# A nanobody against a Pseudomonas DUF4440 domain-containing protein

Target sequence: MLNAHVHLASCLERRRCEALLKSDQAELDLLLSPKLVYMHSTGVRDNKNSFLTKLADGSLKYLSLEFSQIGAQASDDSLIVTGLMTAKVLKAGQEKAVSSLFMTVWANEELAGGRRWRLFAHQGCPKV

Starting nanobody, numbered sequentially along the chain: EVQLVESGGGLVQAGGSLRLSCVASGIDLSNYMLAWYRQPPGNERDWVATIDGGETEYADSVKGRFTVSRDNAKNTLYLQMNSLEPEDTATYYCWDFEEKIWGQGTLVTVSS

Structure prediction before any mutation:
Amino acid sequence: MLNAHVHLASCLERRRCEALLKSDQAELDLLLSPKLVYMHSTGVRDNKNSFLTKLADGSLKYLSLEFSQIGAQASDDSLIVTGLMTAKVLKAGQEKAVSSLFMTVWANEELAGGRRWRLFAHQGCPKV
Amino acid sequence: EVQLVESGGGLVQAGGSLRLSCVASGIDLSNYMLAWYRQPPGNERDWVATIDGGETEYADSVKGRFTVSRDNAKNTLYLQMNSLEPEDTATYYCWDFEEKIWGQGTLVTVSS
Repeated sequence: MLNAHVHLASCLERRRCEALLKSDQAELDLLLSPKLVYMHSTGVRDNKNSFLTKLADGSLKYLSLEFSQIGAQASDDSLIVTGLMTAKVLKAGQEKAVSSLFMTVWANEELAGGRRWRLFAHQGCPKV
Repeated sequence: EVQLVESGGGLVQAGGSLRLSCVASGIDLSNYMLAWYRQPPGNERDWVATIDGGETEYADSVKGRFTVSRDNAKNTLYLQMNSLEPEDTATYYCWDFEEKIWGQGTLVTVSS
């Protein structure tokens, strides 16, 4: 039997994984907090708009993507998720294989469109 | 105010079927992550099934026998329970992961 927080985290990360693979702007708009802080392992920082722009114009594209080793801890309306990302990405016309650990923070936010879990923060780091 | 109200429980013989409903008020359930849980007498609540968009997942004990679905026009979550067994006896609850609310529950009793 899965821990209830790990089950929720797995569902949320599945939503994110599928939306990223499809570059699904509408679904990503619902999943990403307007306050998103997206920290890349390289030190590059995106907000919601700049991250969505990269996916929309193809400067970042996920050719394959899998999230595994999902762990989760909750505090009030926040969920901290950890895991392993295994991906093949296309950046600036070059394919790159990526294997990195990640930490995401999901927030349960009440906005004009209703209450939803939204990605609030992301930090990736190289697998050591 | 958001509320979930379950119905459809009752007494049924082993091998029978029931359809549970969970009607929401105060929100539109479309695209919400929703689940059914059950609490057998004297035990903790156990996860039964989750529906999230077009994706469904089931506990191993109910796979092939239970089906979760939703009707967005009626703002209703369903659980179709087939081939019921005495161990399925429990109070069934719907759960809204986004609003973090439970319904009041509906009792299902499966007699041998």

All structures and binding effects here are computed predictions, not measurements.

## CDR2 and CDR3 along the target helix

The D52N and F97E variant is a drop, predicted to bind far worse than the starting baseline. In the baseline, binder D52 (CDR2) forms a salt bridge with target R15, while binder F97 (CDR3) rests against target L8. The candidate has no reliable docked structure. Losing the charge at 52 or putting one beside a leucine could each be responsible.

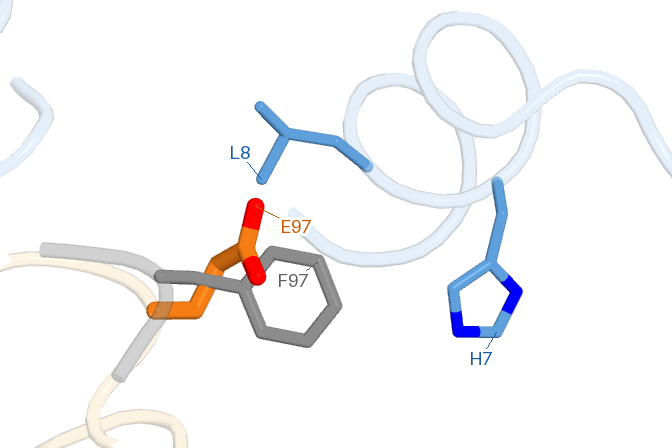
F97E near target H7 and L8, with the old side chain gray, the new one orange and target residues blue. Dashes in these pictures mark polar contacts in a single prediction; the text goes by what most predictions agree on, which may be fewer bonds.

The sequence containing G53R, in CDR2, is predicted to bind more tightly and becomes the baseline. Glycine makes no lasting contact, whereas arginine reaches target E27 in a salt bridge, which apparently outweighs the nearby positive charge of target R15. Binder Y32, E98 and E99 also gain contacts along target R115 to W117.

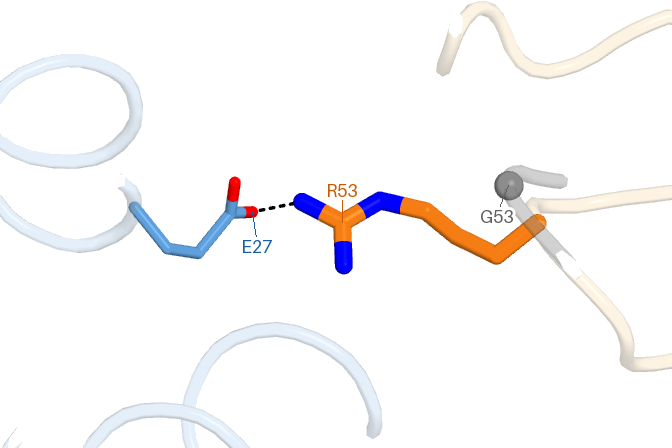
G53R with target E27.

## CDR1 and CDR3 beside the target strand

For Y32L with T50S, the predicted effect on binding is strongly unfavorable. Binder Y32 (CDR1) lies against target R116, but leucine only grazes target R15. In CDR2, serine keeps threonine's hydrogen bond to target H7. Binder E98 and E99 also lose contacts with target R116 and R115, so a loosened hold on that strand is a plausible cause, though neither replacement is tested alone.

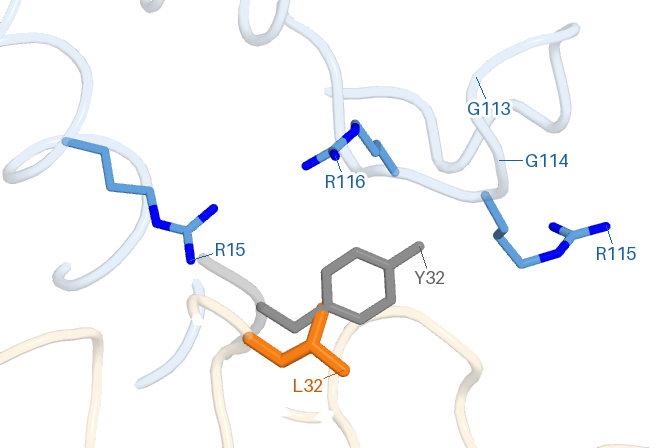
Y32L with target R15 and G113 to R116.

The E98F variant, in CDR3, is discarded, with much weaker predicted binding. The binder's glutamate pairs with target R15, touches target R116 and hydrogen-bonds to the backbone of target W117, while its own backbone bonds to target N108. No dependable complex emerges with phenylalanine, probably because a bulky nonpolar ring cannot satisfy this polar site.

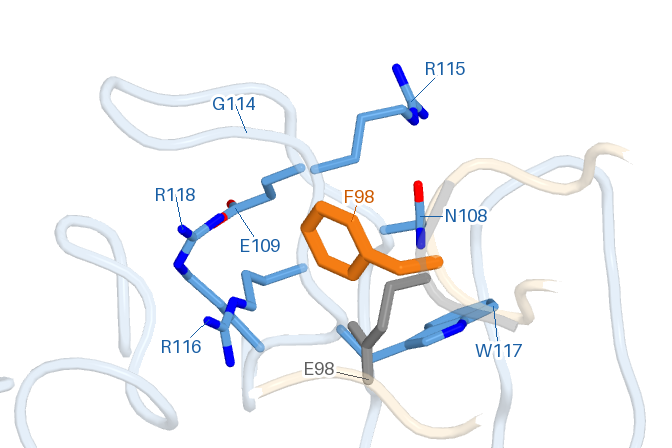
E98F laid onto the baseline pose, with target N108, E109 and G114 to R118.

The sequence containing Y32W and E98R is expected to bind far more loosely. Its placement is too uncertain to show what becomes of either binder residue's contact with target R116. Arginine at 98 would bring positive charge among target arginines, and tryptophan needs more room than tyrosine, so either could interfere.

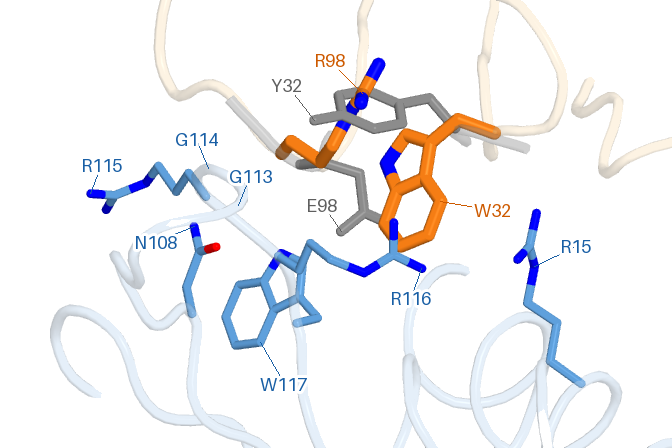
E98R and Y32W with target R15, N108 and G113 to W117.

Combining F97E and E98P is strongly unfavorable for predicted binding. In the baseline, these CDR3 neighbors use their backbones to hydrogen-bond with target W117 and N108, respectively. The candidate does not dock convincingly. Proline lacks an amide hydrogen and restricts the backbone, which may disturb this pairing, but the ring against target L8 is removed too.

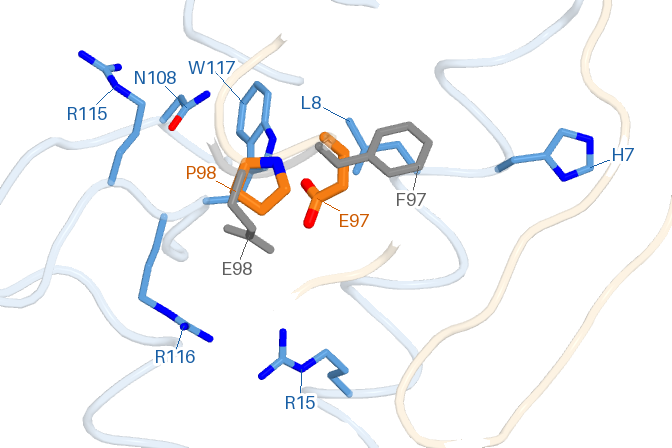
E98P and F97E with target H7, L8, R15, N108 and R115 to W117.

## The helix face around C11 and R15

The M33I and E57T variant is a keeper, predicted to bind better, and becomes the baseline. In CDR1, isoleucine retains methionine's contacts with target C11, L12 and R15 but leaves L8. In CDR2, threonine gives up glutamate's bonds to target H7 and R14.

Binder D52 now touches target C11 and pairs with R14 as well as R15, and binder F97 reaches target A4. This closer fit may offset the losses, which include binder T50's bond to target H7 and binder E98's salt bridge to target R15. Neither replacement can take the credit alone.

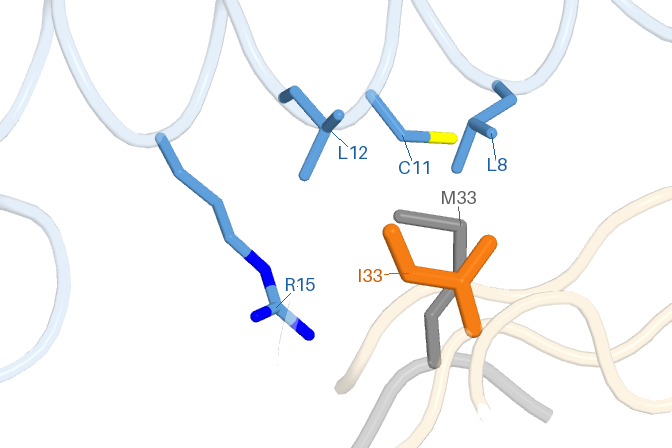
M33I with target L8, C11, L12 and R15.

The sequence containing T50E and R53W, both in CDR2, binds far more loosely in the prediction. Binder T50 only brushes target H7 and C11 in the baseline, while binder R53 pairs with target E27. Tryptophan cannot make that salt bridge, and glutamate may crowd the helix, but there is no trustworthy structure to check.

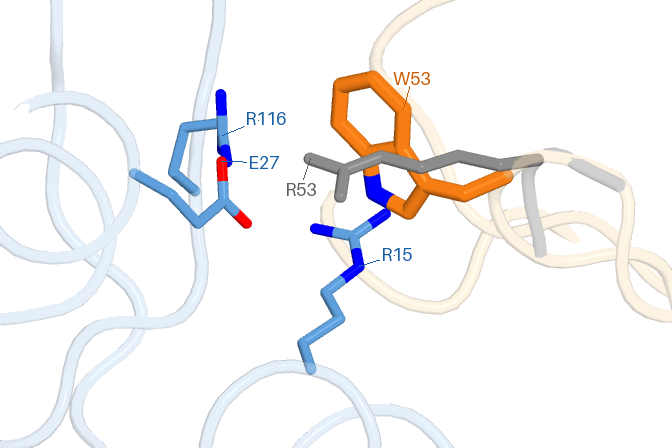
R53W laid onto the baseline pose, with target R15, E27 and R116.

For D52E with F97E, the computed effect on binding is strongly unfavorable. The longer acid at 52 keeps target R15 but loses R14. Glutamate at 97 preserves the backbone bond to target W117 and still touches L8, but no longer A4. Binder E98 gains salt bridges to target R15 and R116, evidently too little to offset a poorer fit on the helix.

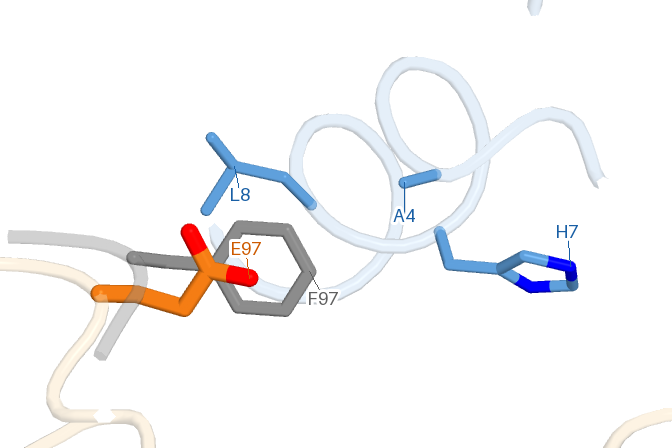
F97E with target A4, H7 and L8.

## The edges of the interface

The Y32H and E99R variant brings no appreciable gain or loss in predicted binding, and the baseline stays. Histidine loses tyrosine's hydrogen bond to the backbone of target R115. Arginine at CDR3 position 99 loses glutamate's bond to that same backbone and sits near R115's like charge, but finds a salt bridge with target E110. The changes may cancel.

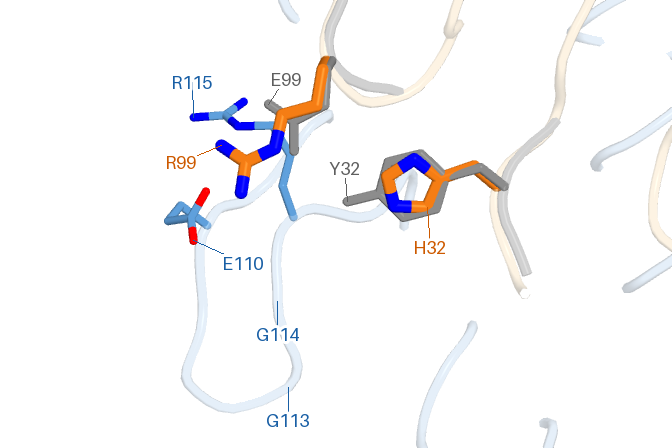
E99R and Y32H with target E110 and G113 to R115.

The sequence containing E55L and K100S is predicted to bind more loosely. In CDR2, leucine stays against target R14 and removes a like-charge encounter with target E18. In CDR3, serine loses all of lysine's contacts: the salt bridge to target D77, the hydrogen bond to D76's backbone and the packing against W117. That makes position 100 the likelier cause.

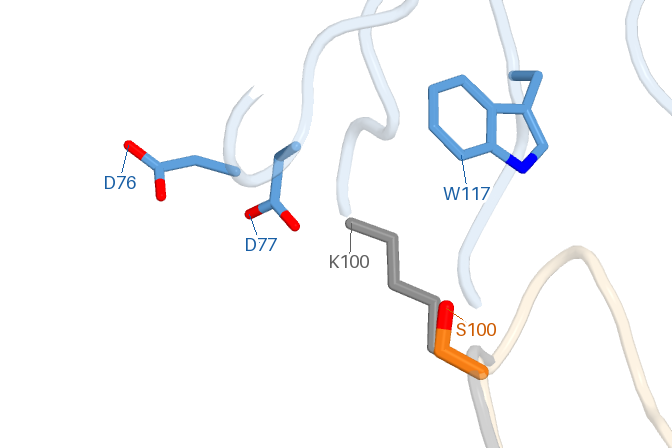
K100S with target D76, D77 and W117.

## CDR2 and the charged helix residues

R53E on its own is unfavorable for predicted binding. The salt bridge to target E27 becomes a meeting of two negative charges, and contact with target R15 disappears. Together with G53R, this suggests that position 53 answers mainly to E27, despite the target arginine nearby.

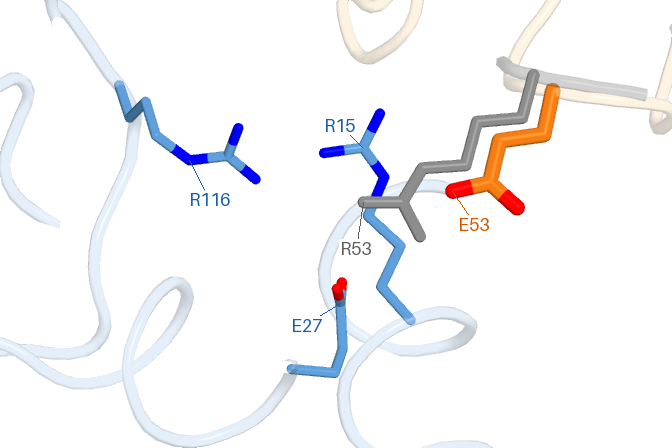
R53E with target R15, E27 and R116.

The D52A variant is dropped, as it is predicted to bind far worse. Alanine loses the salt bridges to target R14 and R15 and only skims C11. Binder E55 picks up target R14, but that does not rescue the candidate. This lone replacement points to the aspartate as an anchor.

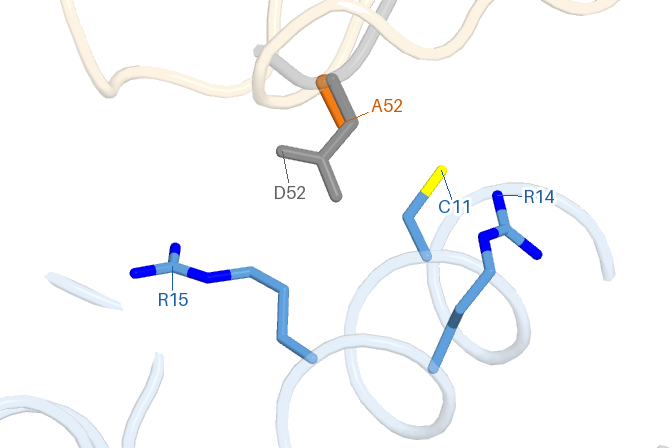
D52A with target C11, R14 and R15.

The sequence containing Y32G and D52V has a much looser predicted hold on the target. Valine keeps contact with target C11 but cannot pair with the arginines, and glycine loses the bond to target R115. Binder I33 also slips from target C11 and L12 toward L8. The missing charge could be enough to explain this, given D52A.

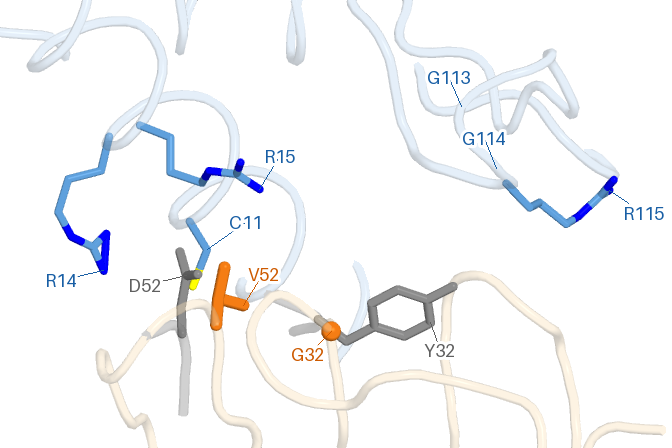
D52V and Y32G with target C11, R14, R15 and G113 to R115.

The pairing of D52E and F97L is strongly unfavorable for modelled binding. Glutamate preserves the charge facing target R14 and R15, and leucine preserves the nonpolar character facing target A4 and L8, yet no reliable complex forms. Length or shape probably matters too, at one position or both.

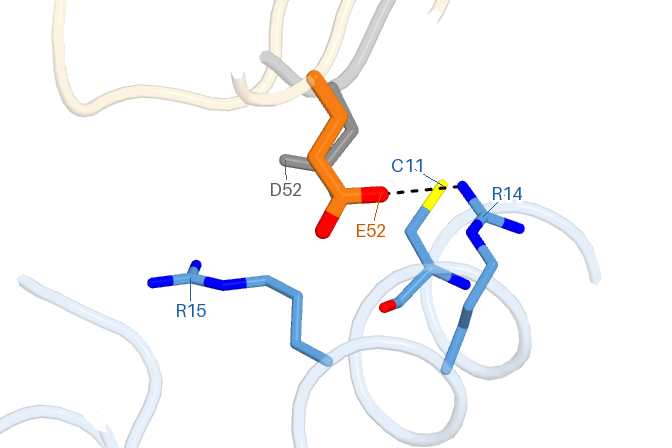
D52E with target C11, R14 and R15.

## CDR1 and its neighboring loops

The I33T and R53V variant is set aside, with far worse predicted binding. The smaller, polar threonine touches target L8 and C11 but loses L12 and R15, while valine cannot pair with target E27. Binder N31 and D52 also lose their bonds to target R15, suggesting that the fit around this arginine unravels.

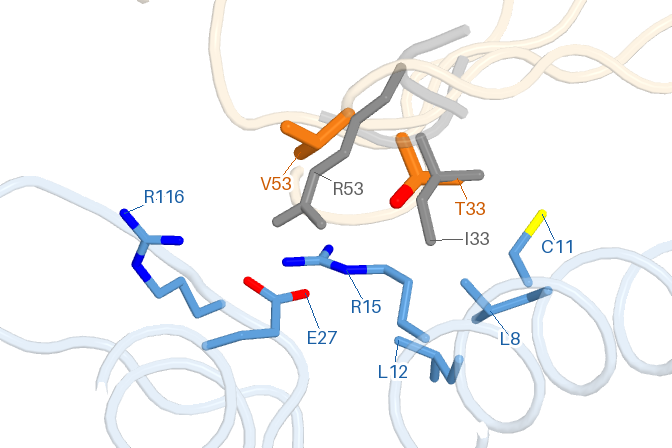
I33T and R53V with target L8, C11, L12, R15, E27 and R116.

The sequence containing I33F and D52N is expected to bind much more loosely. Phenylalanine covers target L8, C11 and L12 but leaves R15. Asparagine, similar in size to aspartate but neutral, loses both arginine salt bridges. This fits a need for charge at 52, though the larger ring may contribute.

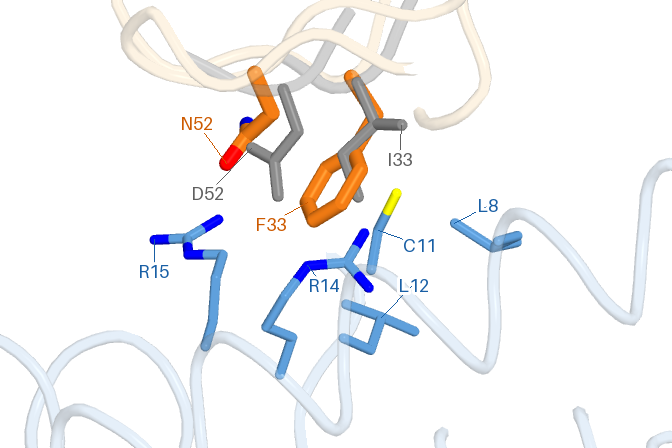
I33F and D52N with target L8, C11, L12, R14 and R15.

For N31D with K100R, the predicted effect on binding is favorable, and both are kept. In CDR1, aspartate retains asparagine's backbone bond to target R15 and adds salt bridges to R15 and R116. Arginine at 100 keeps lysine's bonds to target D76 and D77 and adds a hydrogen bond to N108, though it leaves W117 and approaches the like charge of R115. Both suit their surroundings, and their shares of the gain are unknown.

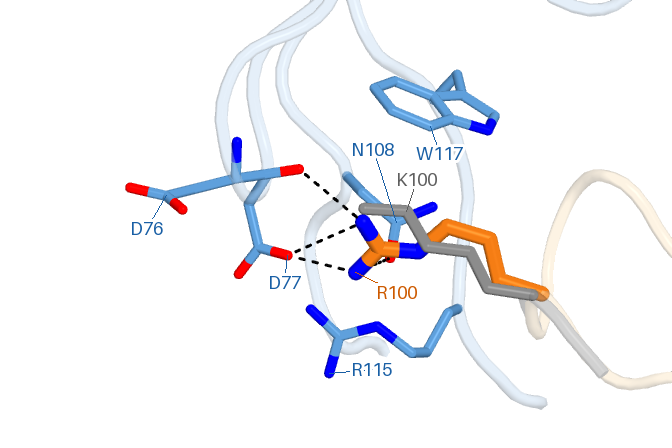
K100R with target D76, D77, N108, R115 and W117.

## The whole interface

The best design carries N31D, M33I, G53R, E57T and K100R, and is predicted to bind far better than the starting nanobody, with a confidently modelled interface.

Final sequence: EVQLVESGGGLVQAGGSLRLSCVASGIDLSDYILAWYRQPPGNERDWVATIDRGETTYADSVKGRFTVSRDNAKNTLYLQMNSLEPEDTATYYCWDFEERIWGQGTLVTVSS

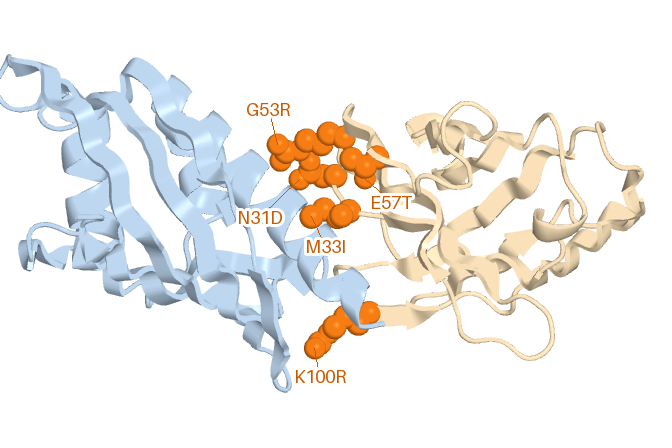
The final complex, with the target pale blue, the binder pale orange and side chains that differ from the start as orange spheres.

The predictions favor charges matched to particular partners. Binder position 52 wants aspartate for target R14 and R15, position 53 arginine for target E27, and position 98 glutamate for the polar site by target W117. These have the clearest support, from single replacements. Paired replacements also favor aspartate at binder position 31, facing target R15 and R116, and a long, positive side chain at 100, facing target D76 and D77.

The nonpolar contacts favor isoleucine at binder position 33 against target C11 and L12, and phenylalanine at 97 against target A4 and L8. Binder Y32 and E99 hold target R115, although their joint change to histidine and arginine is tolerated, and position 57 need not make contact. The changes to avoid are neutralizing or lengthening binder D52, making 53 acidic, putting a nonpolar ring at 98 and, less certainly, placing charge at 97 or shortening 100.